Substitutions in a nanobody designed against a bacterial integrase SAM-like N-terminal domain-containing protein

The target is an integrase SAM-like N-terminal domain-containing protein from bacteria: MSKNIYRGPFKDNLQSYIELKRAVGYKFDTEESNLERFDRFMLQKHPEATALTKEIVLDWCNKKTYEARANQLCRASLIRQFGKYLDSIGIEAYVIPKGYYESFLFRTKRFSSGLEQDISPFA

The starting nanobody (VHH), numbered sequentially along its chain: EVQLVESGGGLVQTGDSLRLSCAASGSGVGSGIMAWFRQAPGKQRELVARVKSNGSTYYADFAKVRFTISRDTAKQTVYLQMSSLRPEDTAVYYCAVFTTSGGYWGQGTQVTVSS

Backbone model:
């Protein structure tokens, strides 16, 4: 029996999500570490949350000082997948669009079609 | 609180069929994901199959042909129909339910397939 290491408002959902991903063949070690950071973020800034709201997701995804764009994209991808999981089990979750931060770059162009295509990795 | 009760395990011969049952009760089970996992001696626990509340299924590669997961929404019971059983299917089979309040696991039921 392994103990749940998470302490934030989504602690049980985080544990279940990781167990499911590993059961379907993912190692998920890097993602587990990043979800631990997300858990601490939630405990510190949104400890009473009952939903993964747009405000919370965007707060998590905001670019940090000295953070590379690639790291920001990784954090966005992580929470996008977790949001899909929460939605699939009936918890209100904002699912940030694929390429959201890439969409900022494409908004400065005349056309940005085709980059919003999404293939769900959960199903 | 979610409670899970597995049944249907036992000793069978190679080539036999067996149906496992898992009755779930508690808040949130109806909208959750129900699943079967297994753990053979000395191996890590692995997914066999899962079914969402909308009926959508997923199977591990080893299970796609020989096993069928199904769900009775009135009884909140998930079944695993196992056919053409082989000695390598010998394992403890665990029921799991993933709900809005978290994931829950049964105590497991032993399936032993003899040659």
């Amino acid at each position: 029996m392994s103990k749940n290491i998470y302490r934030g408002p989504f602690k049980d959902n985080l544990q279940s999500y990781i167990e499911l991903k590993r059961a379907v063949g993912y190692k998920f070690d890097t993602e587990e570490s990043n979800l631990e950071r997300f858990d601490r973020f939630m405990l510190q800034k949104h400890p009473e949350a009952t939903a993964l709201t747009k405000e919370i997701v965007l707060d998590w995804c905001n670019k940090k000082t000295y953070e590379a764009r690639a790291n920001q994209l990784c954090r966005a991808s992580l929470i996008r997948q977790f949001g899909k999981y929460l939605d699939s089990i009936g918890i209100e979750a904002y699912v940030i669009p694929k390429g959201y931060y890439e969409s900022f770059l494409f908004r400065t162009k005349r056309f940005s079609s085709g980059l919003e295509q999404d293939i769900s990795p959960f199903a | 609180e979610v409670q899970l009760v597995e049944s249907g395990g036992g000793l069978v011969q190679t080539g036999d069929s067996l149906r496992l049952s898992c009755a779930a009760s508690g808040s949130g089970v109806g909208s959750g994901i129900m699943a079967w996992f297994r753990q053979a001696p000395g191996k890590q626990r692995e997914l066999v199959a899962r079914v969402k509340s909308n009926g959508s299924t997923y199977y591990a590669d080893f299970a796609k042909v020989r096993f069928t997961i199904s769900r009775d929404t009135a009884k909140q019971t998930v079944y695993l129909q196992m056919s053409s059983l082989r000695p390598e299917d010998t394992a403890v089979y665990y029921c799991a339910v993933f709900t809005t309040s978290g994931g829950y696991w049964g105590q497991g039921t032993q399936v032993t397939v003899s040659s």

All structures and effects on binding here are computed predictions, and none is measured.

As a result of p.Lys52Phe in the binder's CDR2, predicted affinity decreases. A flexible, positively charged side chain becomes an aromatic one. Neither the starting design nor this variant docks in a reliable position, so no contact explains the drop. The starting sequence remains the working design.

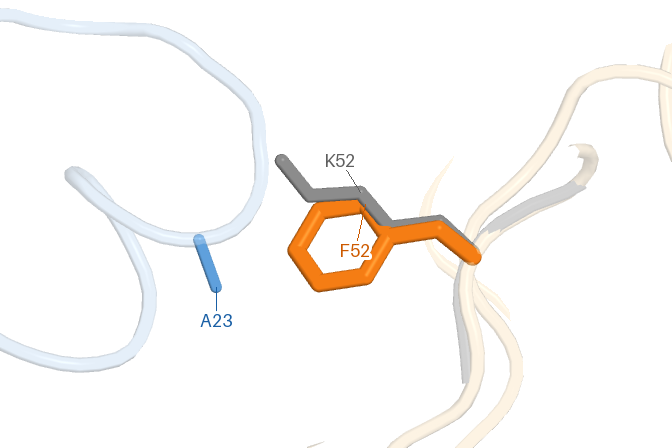
p.Lys52Phe near target Ala23, with the old binder overlaid on the new pose; in the close-ups, old side chains are gray, new ones orange and target residues blue. Only one of the repeated predictions is pictured each time, with dashes for its possible hydrogen bonds; the discussion ignores those that don't recur across predictions.

All told, the variant with p.Tyr58Met in CDR2 and p.Gly103Val in CDR3 is predicted to bind the target more weakly. It gives up an aromatic ring and replaces a flexible glycine with a branched residue. Its placement is still uncertain, the two effects cannot be separated, and both substitutions are dropped.

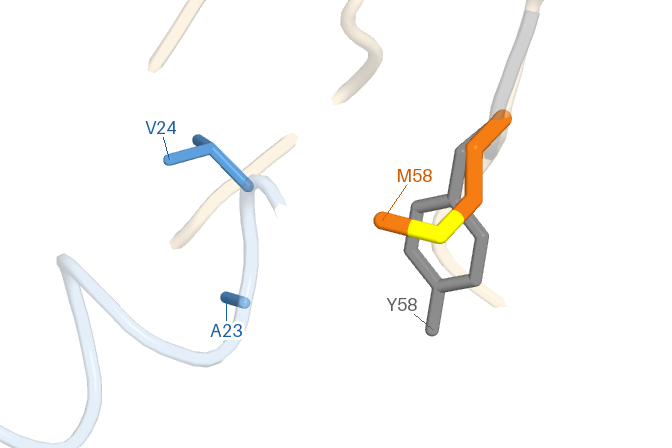
p.Tyr58Met with target Ala23 and Val24, the old binder overlaid on the new pose.

For p.Lys52Trp, the model expects binding to fall, again without a dependable pose. Both aromatic replacements have fared worse than lysine, which hints that this CDR2 position prefers a charged or flexible side chain. Lys52 stays.

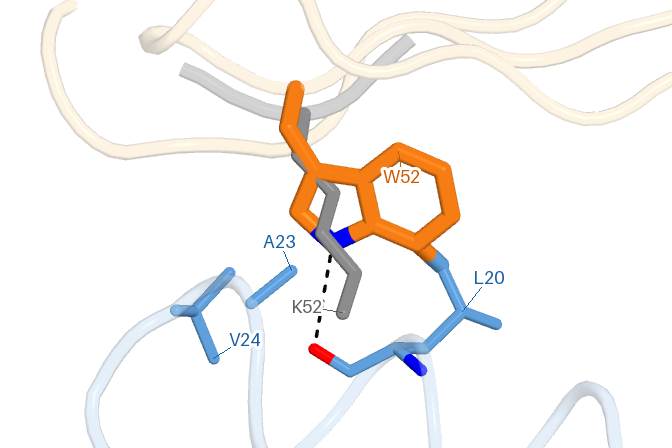
p.Lys52Trp with target Leu20, Ala23 and Val24, the old binder overlaid on the new pose.

With p.Ile33Lys in CDR1, predicted affinity decreases. A charge takes the place of a hydrophobic side chain, which would be costly if the position needs to be buried, but the docking is too uncertain to show this. The substitution is discarded.

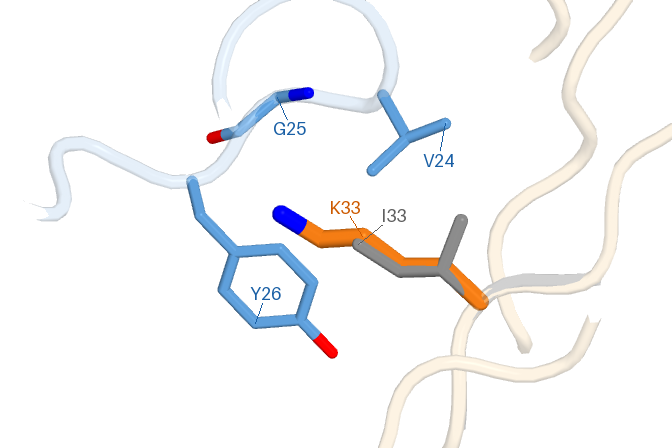
p.Ile33Lys with target Val24, Gly25 and Tyr26, the old binder overlaid on the new pose.

The variant carrying p.Thr99Tyr and p.Gly102Pro is expected to bind the target more weakly. CDR3 gains a large ring at one position and a constrained backbone at the other. There are no trustworthy contacts to say which matters, and neither is kept.

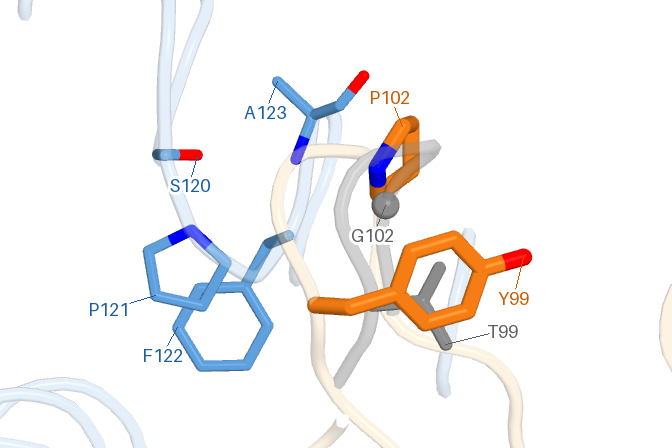
p.Thr99Tyr and p.Gly102Pro with target Ser120 to Ala123, the old binder overlaid on the new pose.

For p.Thr99Trp together with p.Thr100Tyr, the model expects binding to hold at about the same level. The two aromatics add considerable surface to CDR3, yet the binder still finds no settled place on the target. The working design is unchanged.

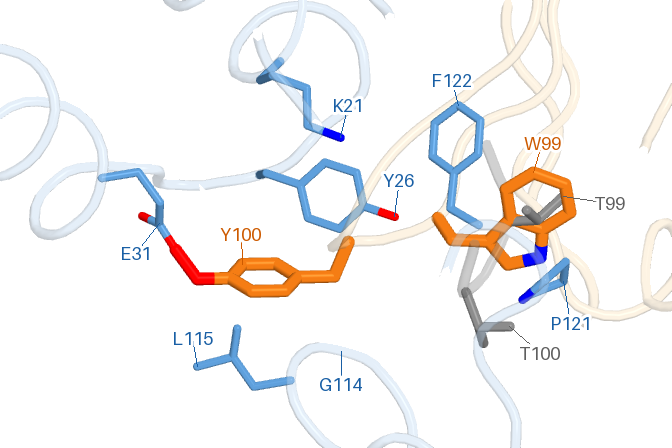
p.Thr99Trp and p.Thr100Tyr with target residues including Tyr26, Pro121 and Phe122, the old binder overlaid on the new pose.

As a result of p.Phe98Val and p.Ser101Thr, computed affinity decreases. CDR3 loses an aromatic ring and takes on two residues that branch next to the backbone. With the pose unresolved before and after, the cause is unclear, and the pair is set aside.

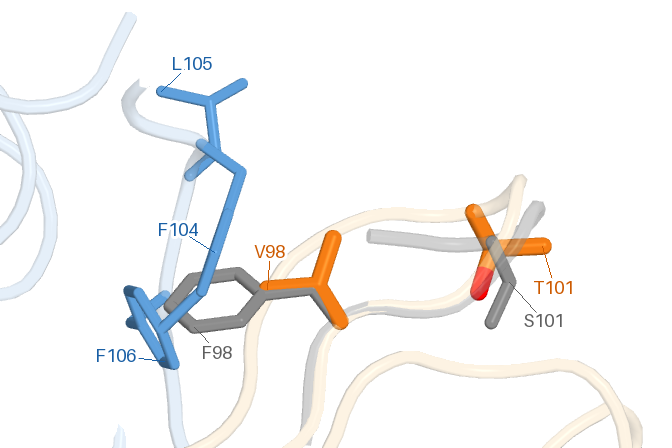
p.Phe98Val and p.Ser101Thr with target Phe104, Leu105 and Phe106, the old binder overlaid on the new pose.

All told, the p.Ile33Leu variant is predicted to bind the target more strongly. The binder now docks in a credible position, with Leu33 of CDR1 resting against Phe122, in a loop at the target's C terminus. Leucine is as large and hydrophobic as isoleucine but branches one carbon farther out, so the gain probably comes from shape. A nonpolar contact here would also fit the earlier setback with lysine. This variant becomes the working design.

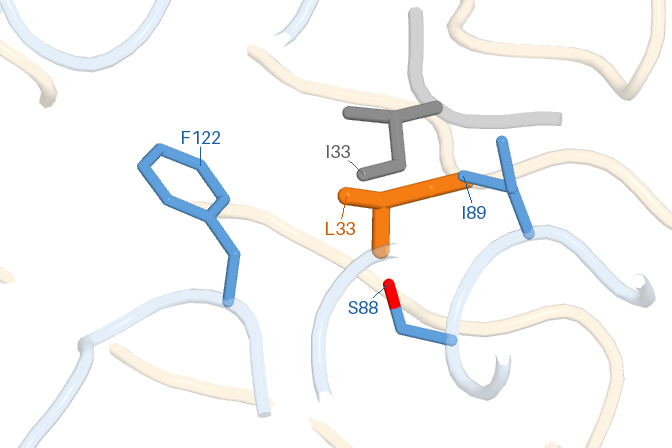
p.Ile33Leu with target Ser88, Ile89 and Phe122.

For p.Ser101Glu in CDR3, the model expects binding to fall. Ser101 only grazes Asp12 on a target helix, and with glutamate the pose is no longer reliable. Repulsion between the two carboxylates is a plausible cause. The working design keeps serine.

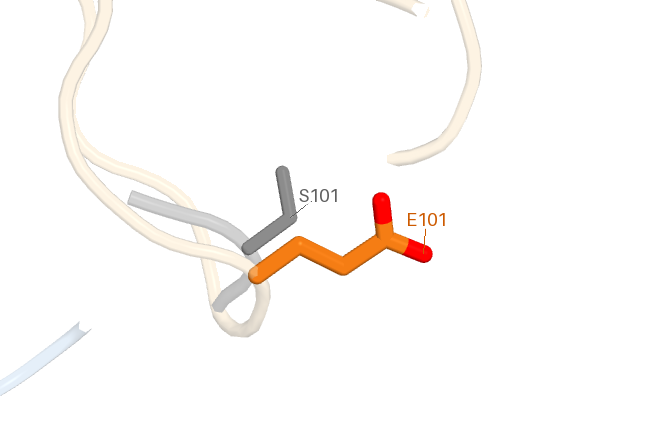
p.Ser101Glu, with no target residue close enough to be drawn.

After p.Tyr58Phe, predicted affinity roughly holds. Either ring at this CDR2 position lies against target Pro121, which suggests that the ring makes the contact and the hydroxyl adds little. Tyr58 is retained.

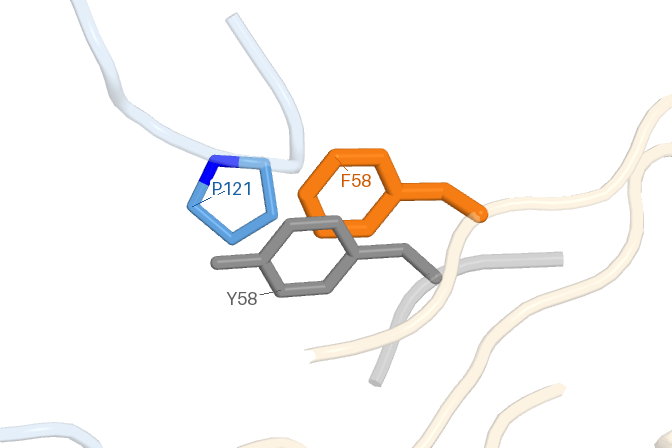
p.Tyr58Phe with target Pro121.

The p.Ser101Arg variant is expected to bind the target more strongly. Like serine, arginine only brushes target Asp12, and no salt bridge appears, so direct contacts do not account for the gain. A longer-range attraction to the aspartate would fit both this result and the opposite one with glutamate. Arg101 enters the working design.

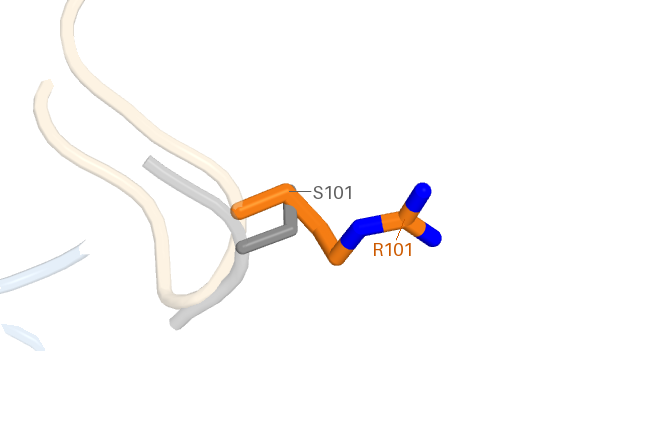
p.Ser101Arg, with no target residue close enough to be drawn.

For p.Lys52Arg with p.Ser53Ala, both in CDR2, the model expects binding to rise. Arg52 keeps the lysine's salt bridge to target Asp87 and its packing against Ser88, both in a helix. That charge pairing is something the earlier phenylalanine and tryptophan could not offer. Position 53 has no consistent contact as either residue, while in CDR3 the binder's Phe98 gains one with target Tyr85. Arginine's broad charged group may seat the binder better, but its share cannot be separated from that of Ala53. Both are carried forward.

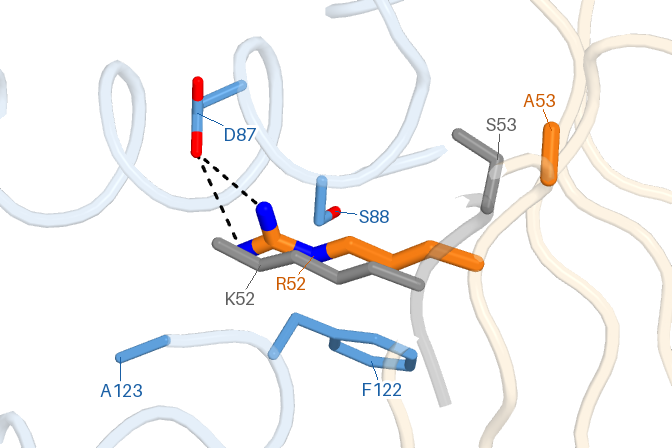
p.Lys52Arg and p.Ser53Ala with target Asp87, Ser88, Phe122 and Ala123.

As a result of p.Phe98Ile, predicted affinity decreases sharply. In the working design, Phe98 nestles against target Leu20, Tyr85 and Phe122, linking helical surface to the C-terminal loop. With isoleucine, the binder loses its defined position. Hydrophobicity alone appears insufficient, and the site probably needs the reach and flat face of the ring. Phe98 stays.

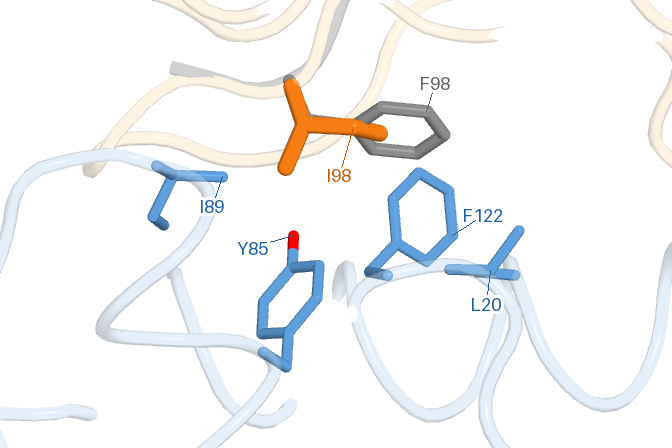
p.Phe98Ile with target Leu20, Tyr85, Ile89 and Phe122, the variant overlaid on the earlier design's pose.

All told, the variant with p.Ser31Leu in CDR1 and p.Thr100Arg in CDR3 is predicted to bind the target more strongly. Ser31 lightly touches target Ile89, and Leu31 extends that faint contact to Gly90. Arg100 preserves the threonine's backbone hydrogen bond to target Asn13 and its packing against Ile91. The longer side chains may cover a little more surface, but the contacts change too little to explain the gain or assign it to either. Both join the working design.

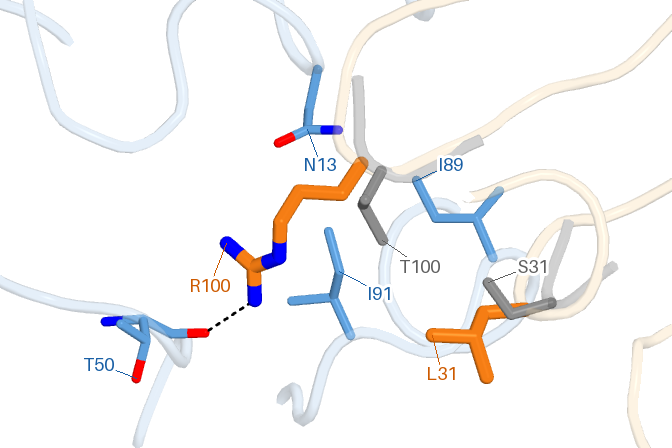
p.Ser31Leu and p.Thr100Arg with target Asn13, Thr50, Ile89 and Ile91.

For p.Thr99Ala in CDR3, the model expects binding to rise. The hydrogen bond to target Asn13 comes from the backbone, so it survives the smaller side chain. Elsewhere, the binder's framework residue Arg45 now leans on target Ala23. Trimming the threonine may let the binder settle slightly differently, and the earlier variants with tyrosine or tryptophan here, though paired with other changes, gave no sign that bulk helps. Ala99 is adopted.

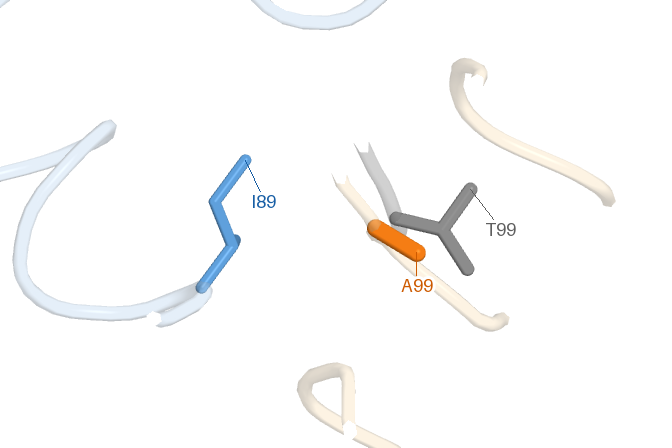
p.Thr99Ala with target Ile89.

With p.Phe98Met and p.Gly102Tyr, computed affinity decreases steeply. Beforehand, Phe98 sits against target Leu20, Tyr85 and Phe122, and Gly102 skims Asp12, Asn13 and Ser16. Afterward, there is no dependable pose. Losing the ring could be enough, as it was with isoleucine, but tyrosine may also crowd the target helix beside position 102. Neither substitution is kept.

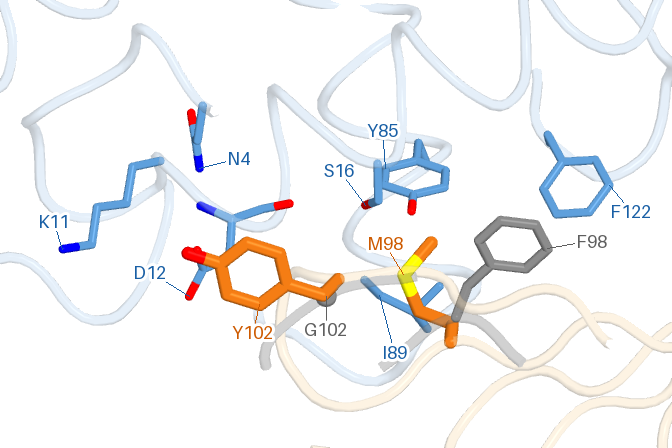
p.Phe98Met and p.Gly102Tyr with target residues including Asp12, Ser16, Tyr85 and Phe122, the variant overlaid on the earlier design's pose.

The variant combining p.Arg101Tyr and p.Gly102Asn is expected to bind the target far more weakly. Both CDR3 positions had made only glancing contact around target Asp12, yet the docking becomes unreliable. The cause may be the loss of positive charge, the loss of glycine's small size and backbone freedom, or both. The working design stands.

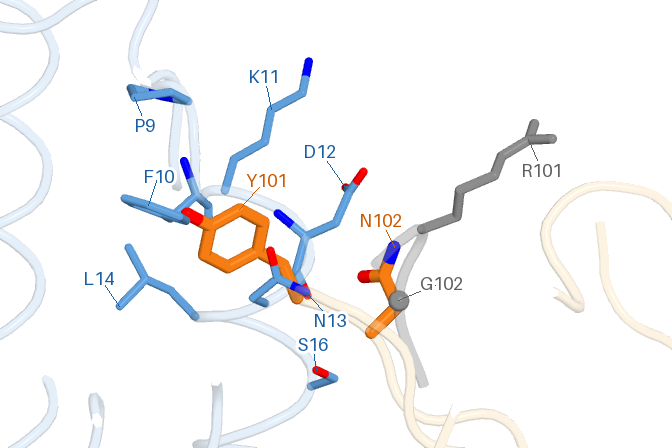
p.Arg101Tyr and p.Gly102Asn with target Pro9 to Leu14 and Ser16, the variant overlaid on the earlier design's pose.

The best design overall carries p.Ser31Leu, p.Ile33Leu, p.Lys52Arg, p.Ser53Ala, p.Thr99Ala, p.Thr100Arg and p.Ser101Arg. It is predicted to bind far better than the starting nanobody, and its interface is modelled with confidence.

Its sequence is: EVQLVESGGGLVQTGDSLRLSCAASGSGVGLGLMAWFRQAPGKQRELVARVRANGSTYYADFAKVRFTISRDTAKQTVYLQMSSLRPEDTAVYYCAVFARRGGYWGQGTQVTVSS

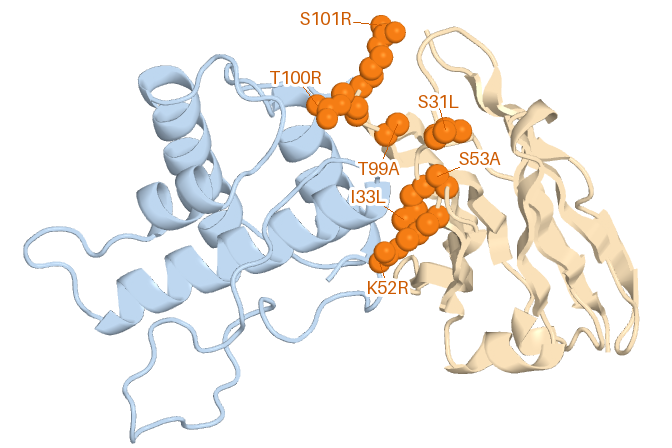
The whole final complex, with the target pale blue, the binder pale orange and the side chains that differ from the start shown as orange spheres.

For this target, the predictions favor a binder that covers the hydrophobic surface around target Leu20, Tyr85 and Phe122. Binder position 98 is best served by phenylalanine, which reaches all three, and position 33 by leucine, which meets target Ser88, Ile89 and Phe122. An aromatic ring at binder position 58, either tyrosine or phenylalanine, suits target Pro121. The nanobody framework extends this surface, although none of its residues was varied: Phe37 contacts target Leu20, Val24 and Phe122, Leu47 contacts Phe122, Trp105 contacts Leu20 and Ala23, and Arg45 contacts Ala23.

Around that core, the predictions favor positive charge at binder position 52, paired with target Asp87, and at 101, near target Asp12. The backbone at binder positions 99 and 100 hydrogen-bonds to target Asn13. Alanine is enough at 99, while Arg100 also lies against target Ile91 and hydrogen-bonds to the backbone of Thr50 in the final model.

The binder changes to avoid, by these predictions, are an aliphatic replacement for Phe98, lysine at 33, aromatics at 52 and glutamate at 101. Gly102 is also safest left alone, since every variant replacing it is predicted to bind more weakly, though each carries a second substitution.